# Mutating a nanobody against CysO-cysteine peptidase

The target, bacterial CysO-cysteine peptidase: MTTATSAQHRIRITRAVRERLEQEARAAAPFECCGFLAGRGDLIHALYPLRNVAERPTVEYFADVREVLAAFRTMRARGEELLGIYHSHPTSAAFPSVTDIERAYYPEAVYFIISLQPALDLRAYRIISGKVEAVAVEIVEGA

The starting nanobody binder, numbered sequentially along its chain: QVQLQESGGGLVQAGGSLRLSCAASGNEFDNRPIGWYRQAPGKEREFVAAINRNGNTAYADSVKGRFTISRDNAKNTVYLQMNSLKPEDTAVYYCASSGGTYWGQGTQVTVSS

Structure prediction before any mutation:
Amino acid sequence: MTTATSAQHRIRITRAVRERLEQEARAAAPFECCGFLAGRGDLIHALYPLRNVAERPTVEYFADVREVLAAFRTMRARGEELLGIYHSHPTSAAFPSVTDIERAYYPEAVYFIISLQPALDLRAYRIISGKVEAVAVEIVEGA
Amino acid sequence: QVQLQESGGGLVQAGGSLRLSCAASGNEFDNRPIGWYRQAPGKEREFVAAINRNGNTAYADSVKGRFTISRDNAKNTVYLQMNSLKPEDTAVYYCASSGGTYWGQGTQVTVSS
């Protein structure tokens, strides 16, 4: 008997969060924004923006540790799970850089990248042991 | 409410220097980038430079090495030092916040040959 493991090849995100992602990316340009995406099961319904304190914030991100800890406390209080980690590429494609791959420390999370050029493009990936696998993003209407 | 007020524009000879200022007010700017865009007659607005609250900077390729953006957090003012000016730098320069969401009125910079 073969039990198919339901590896998430798809993740759902509410339209409200998708719109908020775009707003965050545009507001931070030309610098990268970053943050957490939270929800339950395979549905993302909350966005936690985090301050990018990287040395080169036009081409990398590094979230402020105090805000990371505060976001985790809030997720716990709301019964939410960390489902995704996002950042923006204001001037490059929605594909993880070498640095993004090297710093993918949360293998259970889906990495979302939103690119602003040449047009808005939102992509999602799993990054496990340096290997990048695309994840389909389904936008759903929230309840 | 976001208010941006540019100053420091004018006429300058090629090779000269000019310093633009942008005074920013309102509660929304503490964590958002402020920068400069420019628009020459008959052309699209283009990005020039931006600085975030932490002092990190970004520049368009056409101005790197010649322009320097800086920020005085105590005065909530952003400066653009423009050196080695060229006639192609002639434009209306706009101060902008949140990646171009809010705009000032603009200040004319004219570089004569």

Every structure and binding outcome described here is a computational prediction rather than a measurement.

## 1. Positions 33, 56 and 101

What do P33A in CDR1, N56D in CDR2 and T101R in CDR3 do to the starting binder?

Predicted affinity increases greatly, and this mutant becomes the baseline. A33 keeps proline's packing against target A28 and F31 and adds a backbone hydrogen bond to target A27, plausibly through the backbone NH that proline lacks. D56 trades contact with target P57 for a salt bridge to target R51. Where T101 had no lasting contact, R101 pairs with target E22 and lies against target R26 despite their like charges.

Binder R53 also gains a salt bridge to target E24. No single mutation can take the credit.

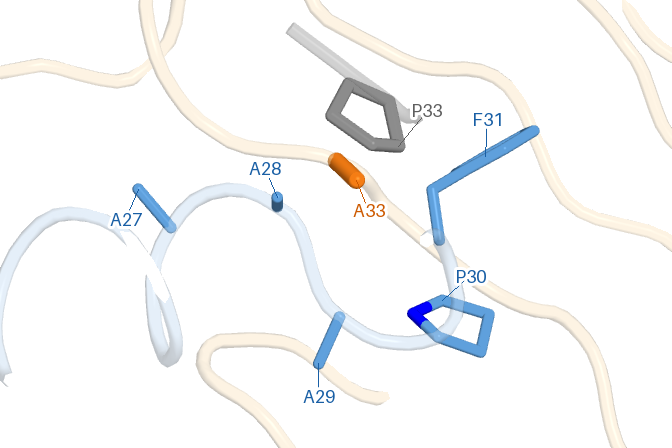
P33A with target A27, A28, A29, P30 and F31, showing the old side chain in gray, the new in orange and target residues in blue. Each close-up shows one of several predicted models, with close polar atoms joined by dashes; only those that persist from model to model count as bonds in the text.

## 2. Positions 50, 51, 53 and 56

How does the binder fare with A50D, I51R, R53E and D56I, all in CDR2?

The set is predicted to be severely damaging and is dropped. No reliable complex emerges, so the causes are inferred: the salt bridges to target E24 and R51 lose their binder partners, and A50D puts a charge against nonpolar target P30 and F31. Binder I51 only grazed target F31.

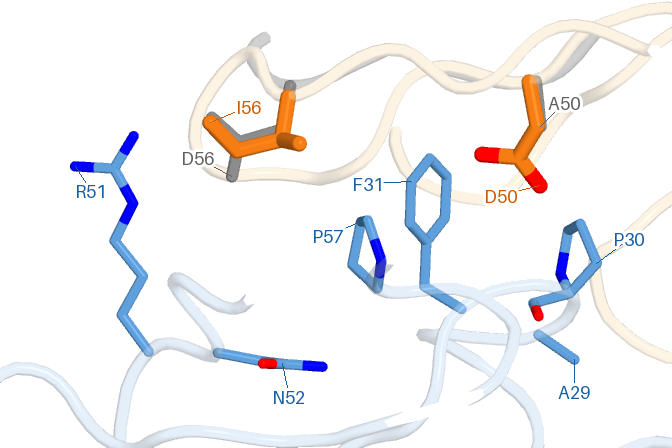
D56I and A50D, with the mutant laid onto the baseline pose, beside target A29, P30, F31, R51, N52 and P57.

## 3. Position 54

What follows from N54Y alone, in CDR2?

It is predicted to be advantageous and joins the baseline. Both asparagine and tyrosine rest against target R51, but the aromatic ring probably offers the arginine a broader surface, perhaps with a cation–π attraction.

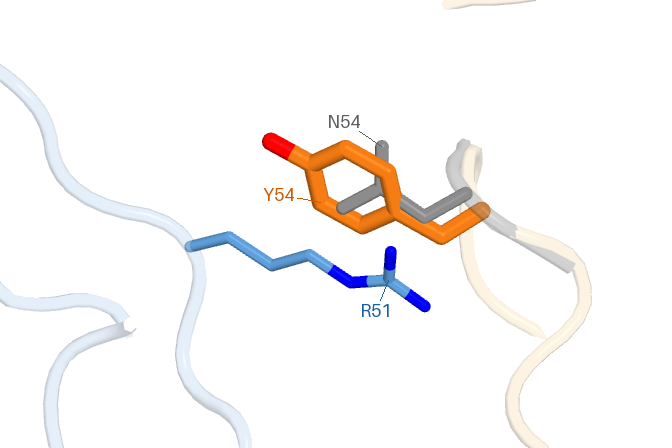
N54Y beside target R51.

## 4. Position 53

What is the effect of R53L in CDR2?

Predicted affinity decreases sharply, so R53 stays. Leucine cannot keep the salt bridge to target E24, and the binder can no longer be placed with confidence. A positive, polar side chain may suit this position, although that does not prove the bridge itself essential.

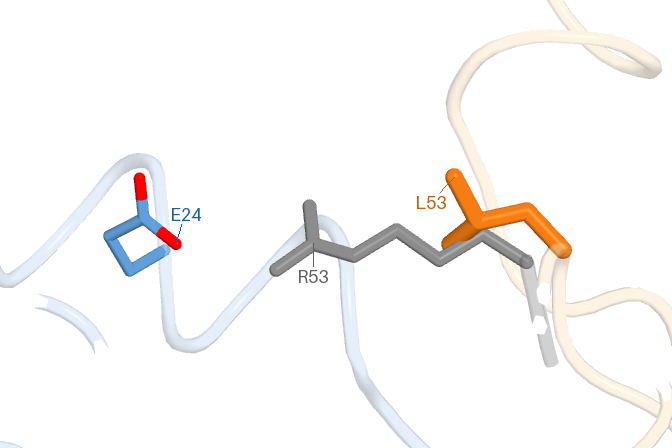
R53L beside target E24.

## 5. Positions 51, 56 and 101

How do I51Q and D56Q in CDR2 combine with R101W in CDR3?

The combination is computed to be highly unfavorable, and the baseline stands. Q56 hydrogen-bonds to the backbone of target N52 and meets target P57, while W101 still lies against target R26. However, the salt bridges to target R51 and E22 are gone, and neutral contacts apparently do not compensate. Binder position 51 remains marginal to the interface.

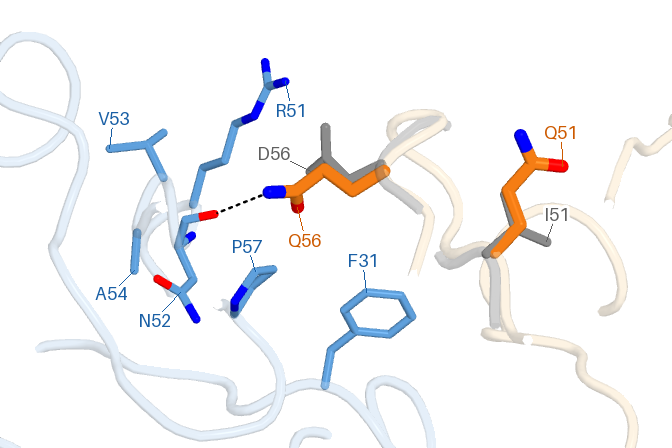
D56Q and I51Q with target F31, R51, N52, V53, A54 and P57.

## 6. Positions 32, 98 and 100

What happens with R32K in CDR1 plus S98G and G100Y in CDR3?

Predicted affinity increases, and all three are carried forward. G100 had no stable contact, whereas Y100 settles against target A29, P90, T91, L116 and Q117, a partly nonpolar patch suited to a large ring. Neighboring binder G99 now hydrogen-bonds through its backbone to target R26. K32 sits more firmly on target A27, while G98, like the serine, only brushes target R26.

Tyrosine is the likeliest contributor, though it is not isolated here. The gain comes even though binder R53 loses its bridge to target E24.

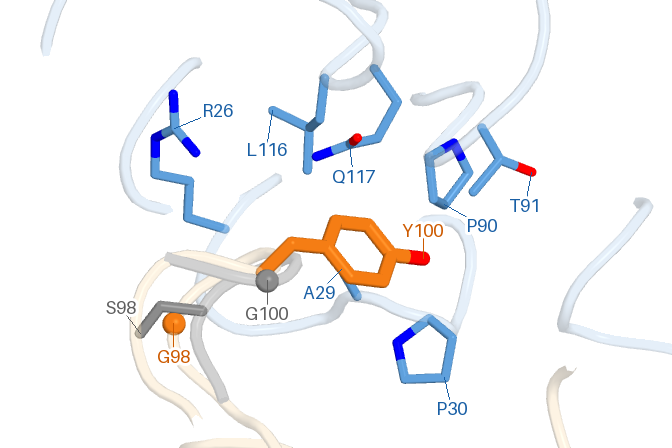
G100Y and S98G with target R26, A29, P30, P90, T91, L116 and Q117.

## 7. Position 29

How does the binder respond to F29I in CDR1?

The mutation is predicted to be tolerated, with essentially no change, and the baseline keeps F29. Neither side chain holds a contact with the target, which probably explains why this hydrophobic swap matters little.

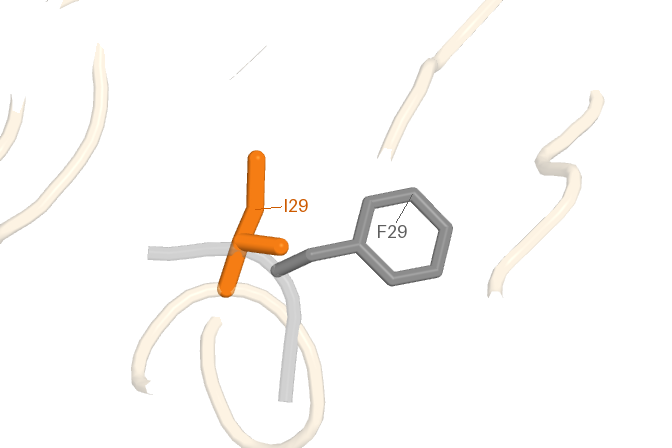
F29I, with no target residue near enough to draw.

## 8. Positions 31, 52, 54 and 57

What comes of N31T in CDR1 with N52L, Y54R and T57D in CDR2?

This mutant is predicted to be very damaging and is set aside. R54 still contacts target R51 but brings positive charges together, a likely penalty. Binder Y100 also loses touch with target L116. L52 keeps asparagine's contact with target F31, and binder positions 31 and 57 stay peripheral.

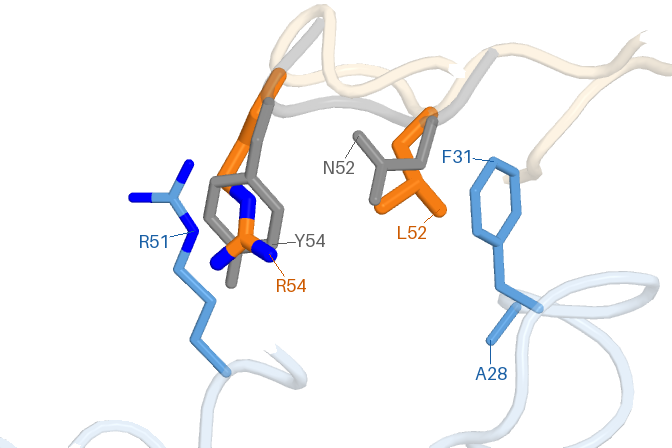
Y54R and N52L with target A28, F31 and R51.

## 9. Positions 30, 32, 34 and 53

Where do D30S, K32Y and I34V in CDR1, with R53K in CDR2, leave the binder?

They are computed to be favorable and form the new baseline. Y32 leans on target A27 as lysine did, and the other three positions have no persistent target contact before or after. The contacts do not explain this gain.

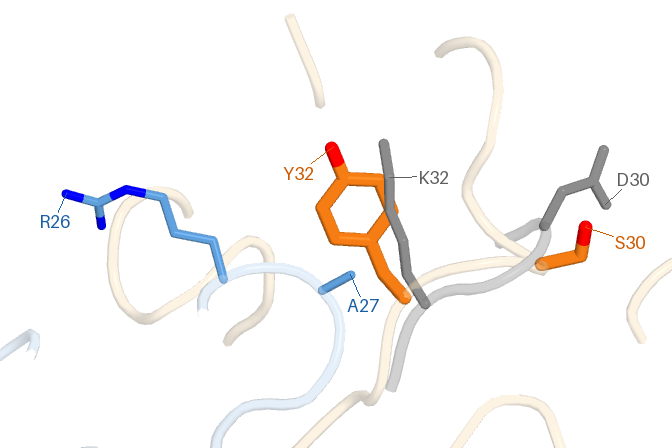
K32Y and D30S with target R26 and A27.

## 10. Positions 56, 99 and 101

What do D56E in CDR2 and G99Y and R101G in CDR3 do together?

Predicted affinity decreases steeply, and none is kept. E56 preserves the salt bridge to target R51, so the trouble probably lies in CDR3. There, Y99 loses glycine's hydrogen bonds to target R26, G101 gives up packing against that same residue, and Y100 parts from target A29, P90 and T91.

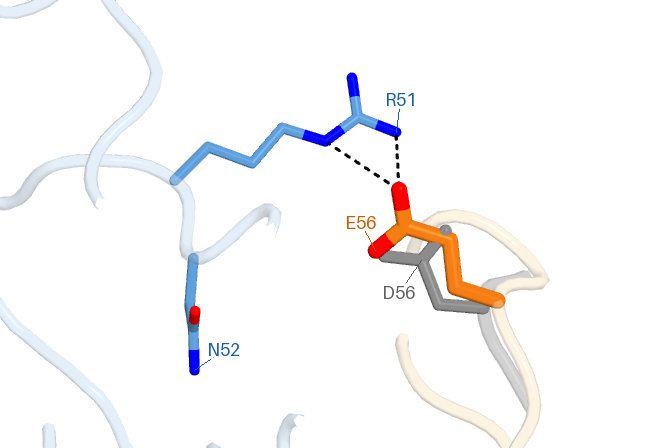
D56E with target R51 and N52.

## 11. Positions 32, 99 and 100

How does a mutant with Y32R in CDR1 and G99N and Y100Q in CDR3 compare?

It is computed to be strongly unfavorable and is discarded. Q100 does not hold the patch that tyrosine covered, N99 lacks the backbone bonds to target R26, and R32 only skims target A27. Losing both CDR3 anchors probably accounts for much of the drop.

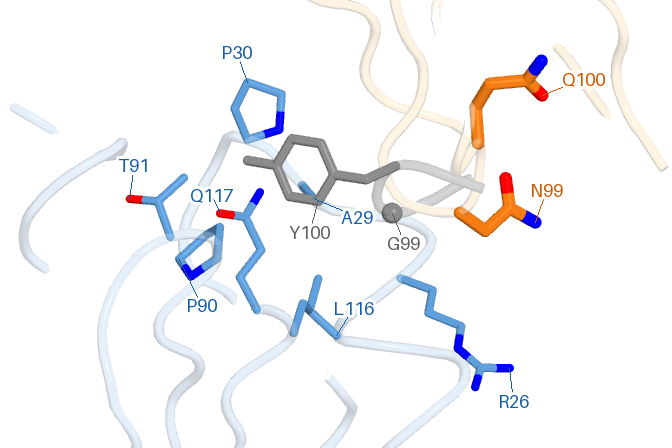
G99N and Y100Q with target R26, A29, P30, P90, T91, L116 and Q117.

## 12. Positions 50, 54 and 100

What results from A50D and Y54Q in CDR2 with Y100K in CDR3?

A large decrease in predicted affinity leaves the baseline unchanged. The mutant has no dependable modelled pose. Plausibly, D50 is poorly suited to target P30 and F31, Q54 offers target R51 no ring, and charged K100 cannot reproduce tyrosine's packing around target P90 and L116.

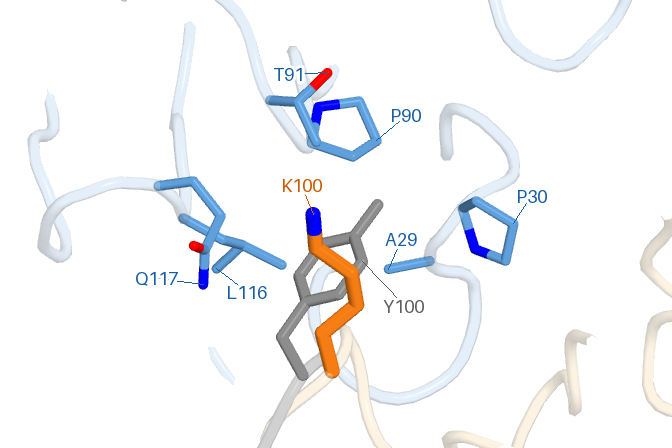
Y100K, with the mutant laid onto the baseline pose, beside target A29, P30, P90, T91, L116 and Q117.

## 13. Positions 32, 50, 54 and 99

What about Y32W in CDR1, A50V and Y54D in CDR2, and G99E in CDR3?

Together they are predicted to be highly damaging and are not adopted. With the binder's placement uncertain, any explanation is tentative. Valine may crowd target P30 and F31, and tryptophan may fit less well at target A27. D54 removes the ring beside target R51, while E99 may disturb the backbone bonds to target R26.

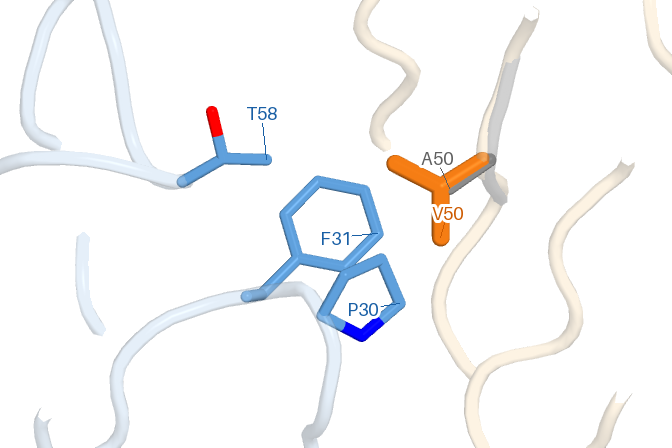
A50V, with the mutant laid onto the baseline pose, beside target P30, F31 and T58.

## 14. Position 99, leucine

What does G99L in CDR3 do by itself?

Predicted affinity decreases, so glycine stays. The backbone bonds to target R26 disappear, and leucine finds no lasting contact in return. Although binder Y32 now reaches target R26, Y100 slips off target A29, P90 and T91. Glycine may permit a loop shape that seats the neighboring tyrosine.

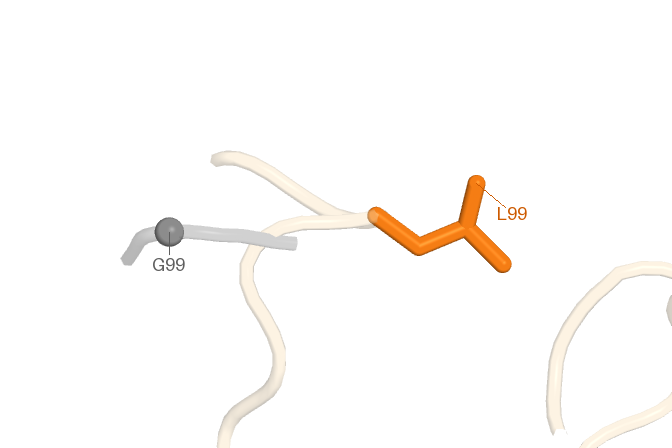
G99L, with the old binder laid onto the new pose and no target residue near enough to draw.

## 15. Position 99, phenylalanine

How does G99F fare at the same CDR3 position?

It is computed to be unfavorable, and the baseline holds. F99 packs against target R26 and A27, but the backbone hydrogen bonds are lost, Y100 leaves target Q117, and R101 stops packing against target R26. The added surface seems worth less than the arrangement glycine allows.

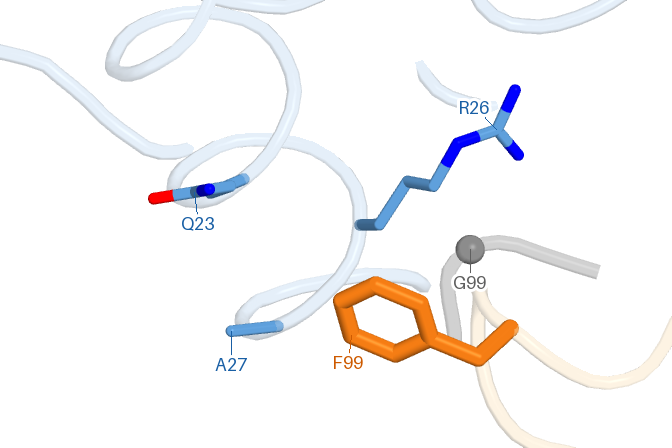
G99F, with the old binder laid onto the new pose, beside target Q23, R26 and A27.

## 16. Positions 54, 58 and 99

What happens when Y54V and A58G in CDR2 accompany G99D in CDR3?

The mutant is predicted to be severely damaging and is dropped. D99 forms a salt bridge with target R26, but in place of the backbone bonds. V54 no longer holds target R51, and G58 retains little of alanine's contact with target F31. The new charge pair, and some new packing elsewhere, apparently cannot offset these losses.

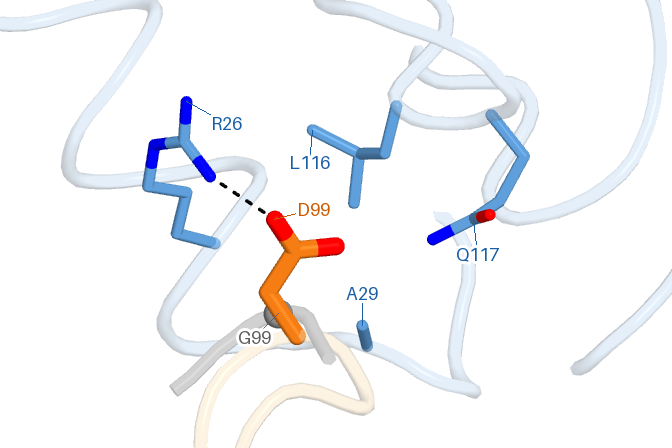
G99D with target R26, A29, L116 and Q117.

## 17. Positions 56, 100 and 101

How do D56Q in CDR2 and Y100T and R101D in CDR3 affect the binder?

Predicted affinity decreases greatly, and none is retained. Q56 touches target P57 instead of pairing with target R51, and the short T100 leaves tyrosine's patch vacant. D101 hardly meets target R26 despite its opposite charge. Binder G98 gains a backbone bond to target R26 as G99 loses its own, suggesting that the loop shifts.

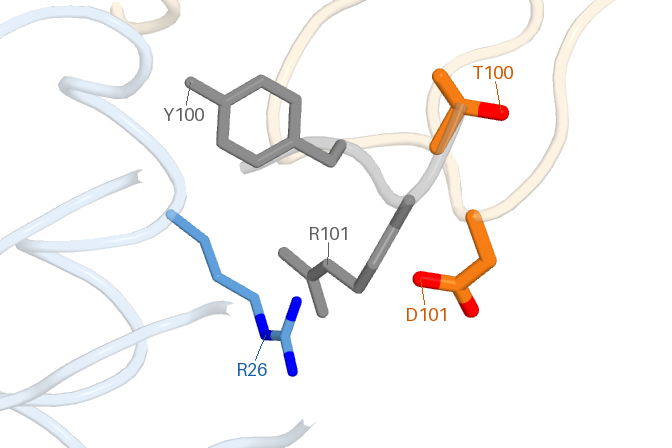
Y100T and R101D, with the old binder laid onto the new pose, beside target R26.

## 18. Positions 98, 100 and 101

What is the result of G98F, Y100G and R101D, all in CDR3?

The trio is computed to be unfavorable, so the baseline remains. F98 adds packing against target R26 and A27, and D101 turns a like-charge pairing with target R26 into a salt bridge. Yet G100 forfeits all of tyrosine's contacts, and G99 loses part of its hydrogen bonding. Those losses probably outweigh the gains.

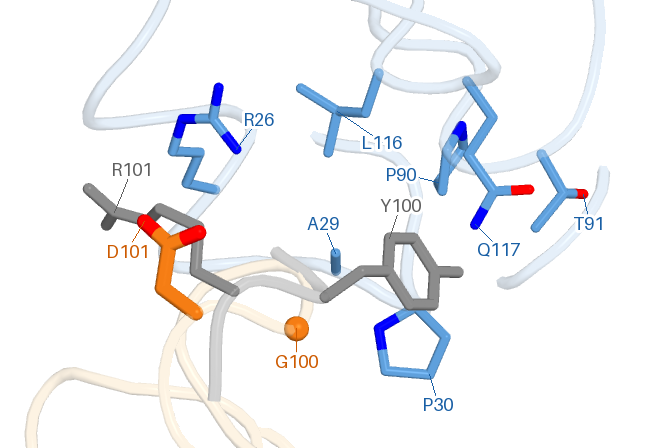
Y100G and R101D with target R26, A29, P30, P90, T91, L116 and Q117.

## The best design

Mutant 9 is the best design overall: QVQLQESGGGLVQAGGSLRLSCAASGNEFSNYAVGWYRQAPGKEREFVAAINKYGDTAYADSVKGRFTISRDNAKNTVYLQMNSLKPEDTAVYYCASGGYRYWGQGTQVTVSS

Relative to the start, it carries D30S, R32Y, P33A, I34V, R53K, N54Y, N56D, S98G, G100Y and T101R. Together these are predicted to be highly advantageous, and the interface is modelled with confidence.

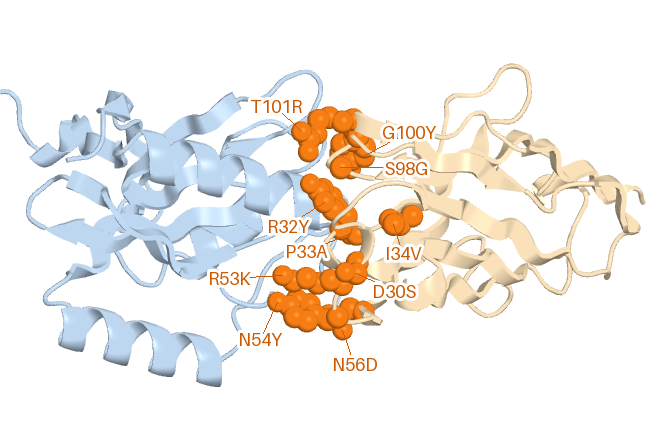
The final complex, with the target in pale blue, the binder in pale orange and side chains that differ from the start as orange spheres.

## What this target wants from a binder

Along target A27 to F31, the predictions favor small binder side chains. A33 bonds to the backbone of target A27 and joins A50, N52 and A58 around target F31, while Y32 covers target A27. At target R51, they favor an aromatic ring at binder position 54 and an acid at 56. Of these preferences, only tyrosine at 54 is supported by a single-mutation gain.

In CDR3, they favor glycine at 99, whose backbone bonds to target R26, followed by tyrosine at 100 to cover target A29, P90, T91, L116 and Q117. Binder R101 packs against target R26 despite the like charge, although it is never tested alone.

The predictions argue against adding a side chain at binder position 99 or placing leucine at 53, where arginine and lysine both serve. Combined mutations also warn against larger or charged residues at 50, losing the negative charge at 56, and replacing either Y54 or Y100.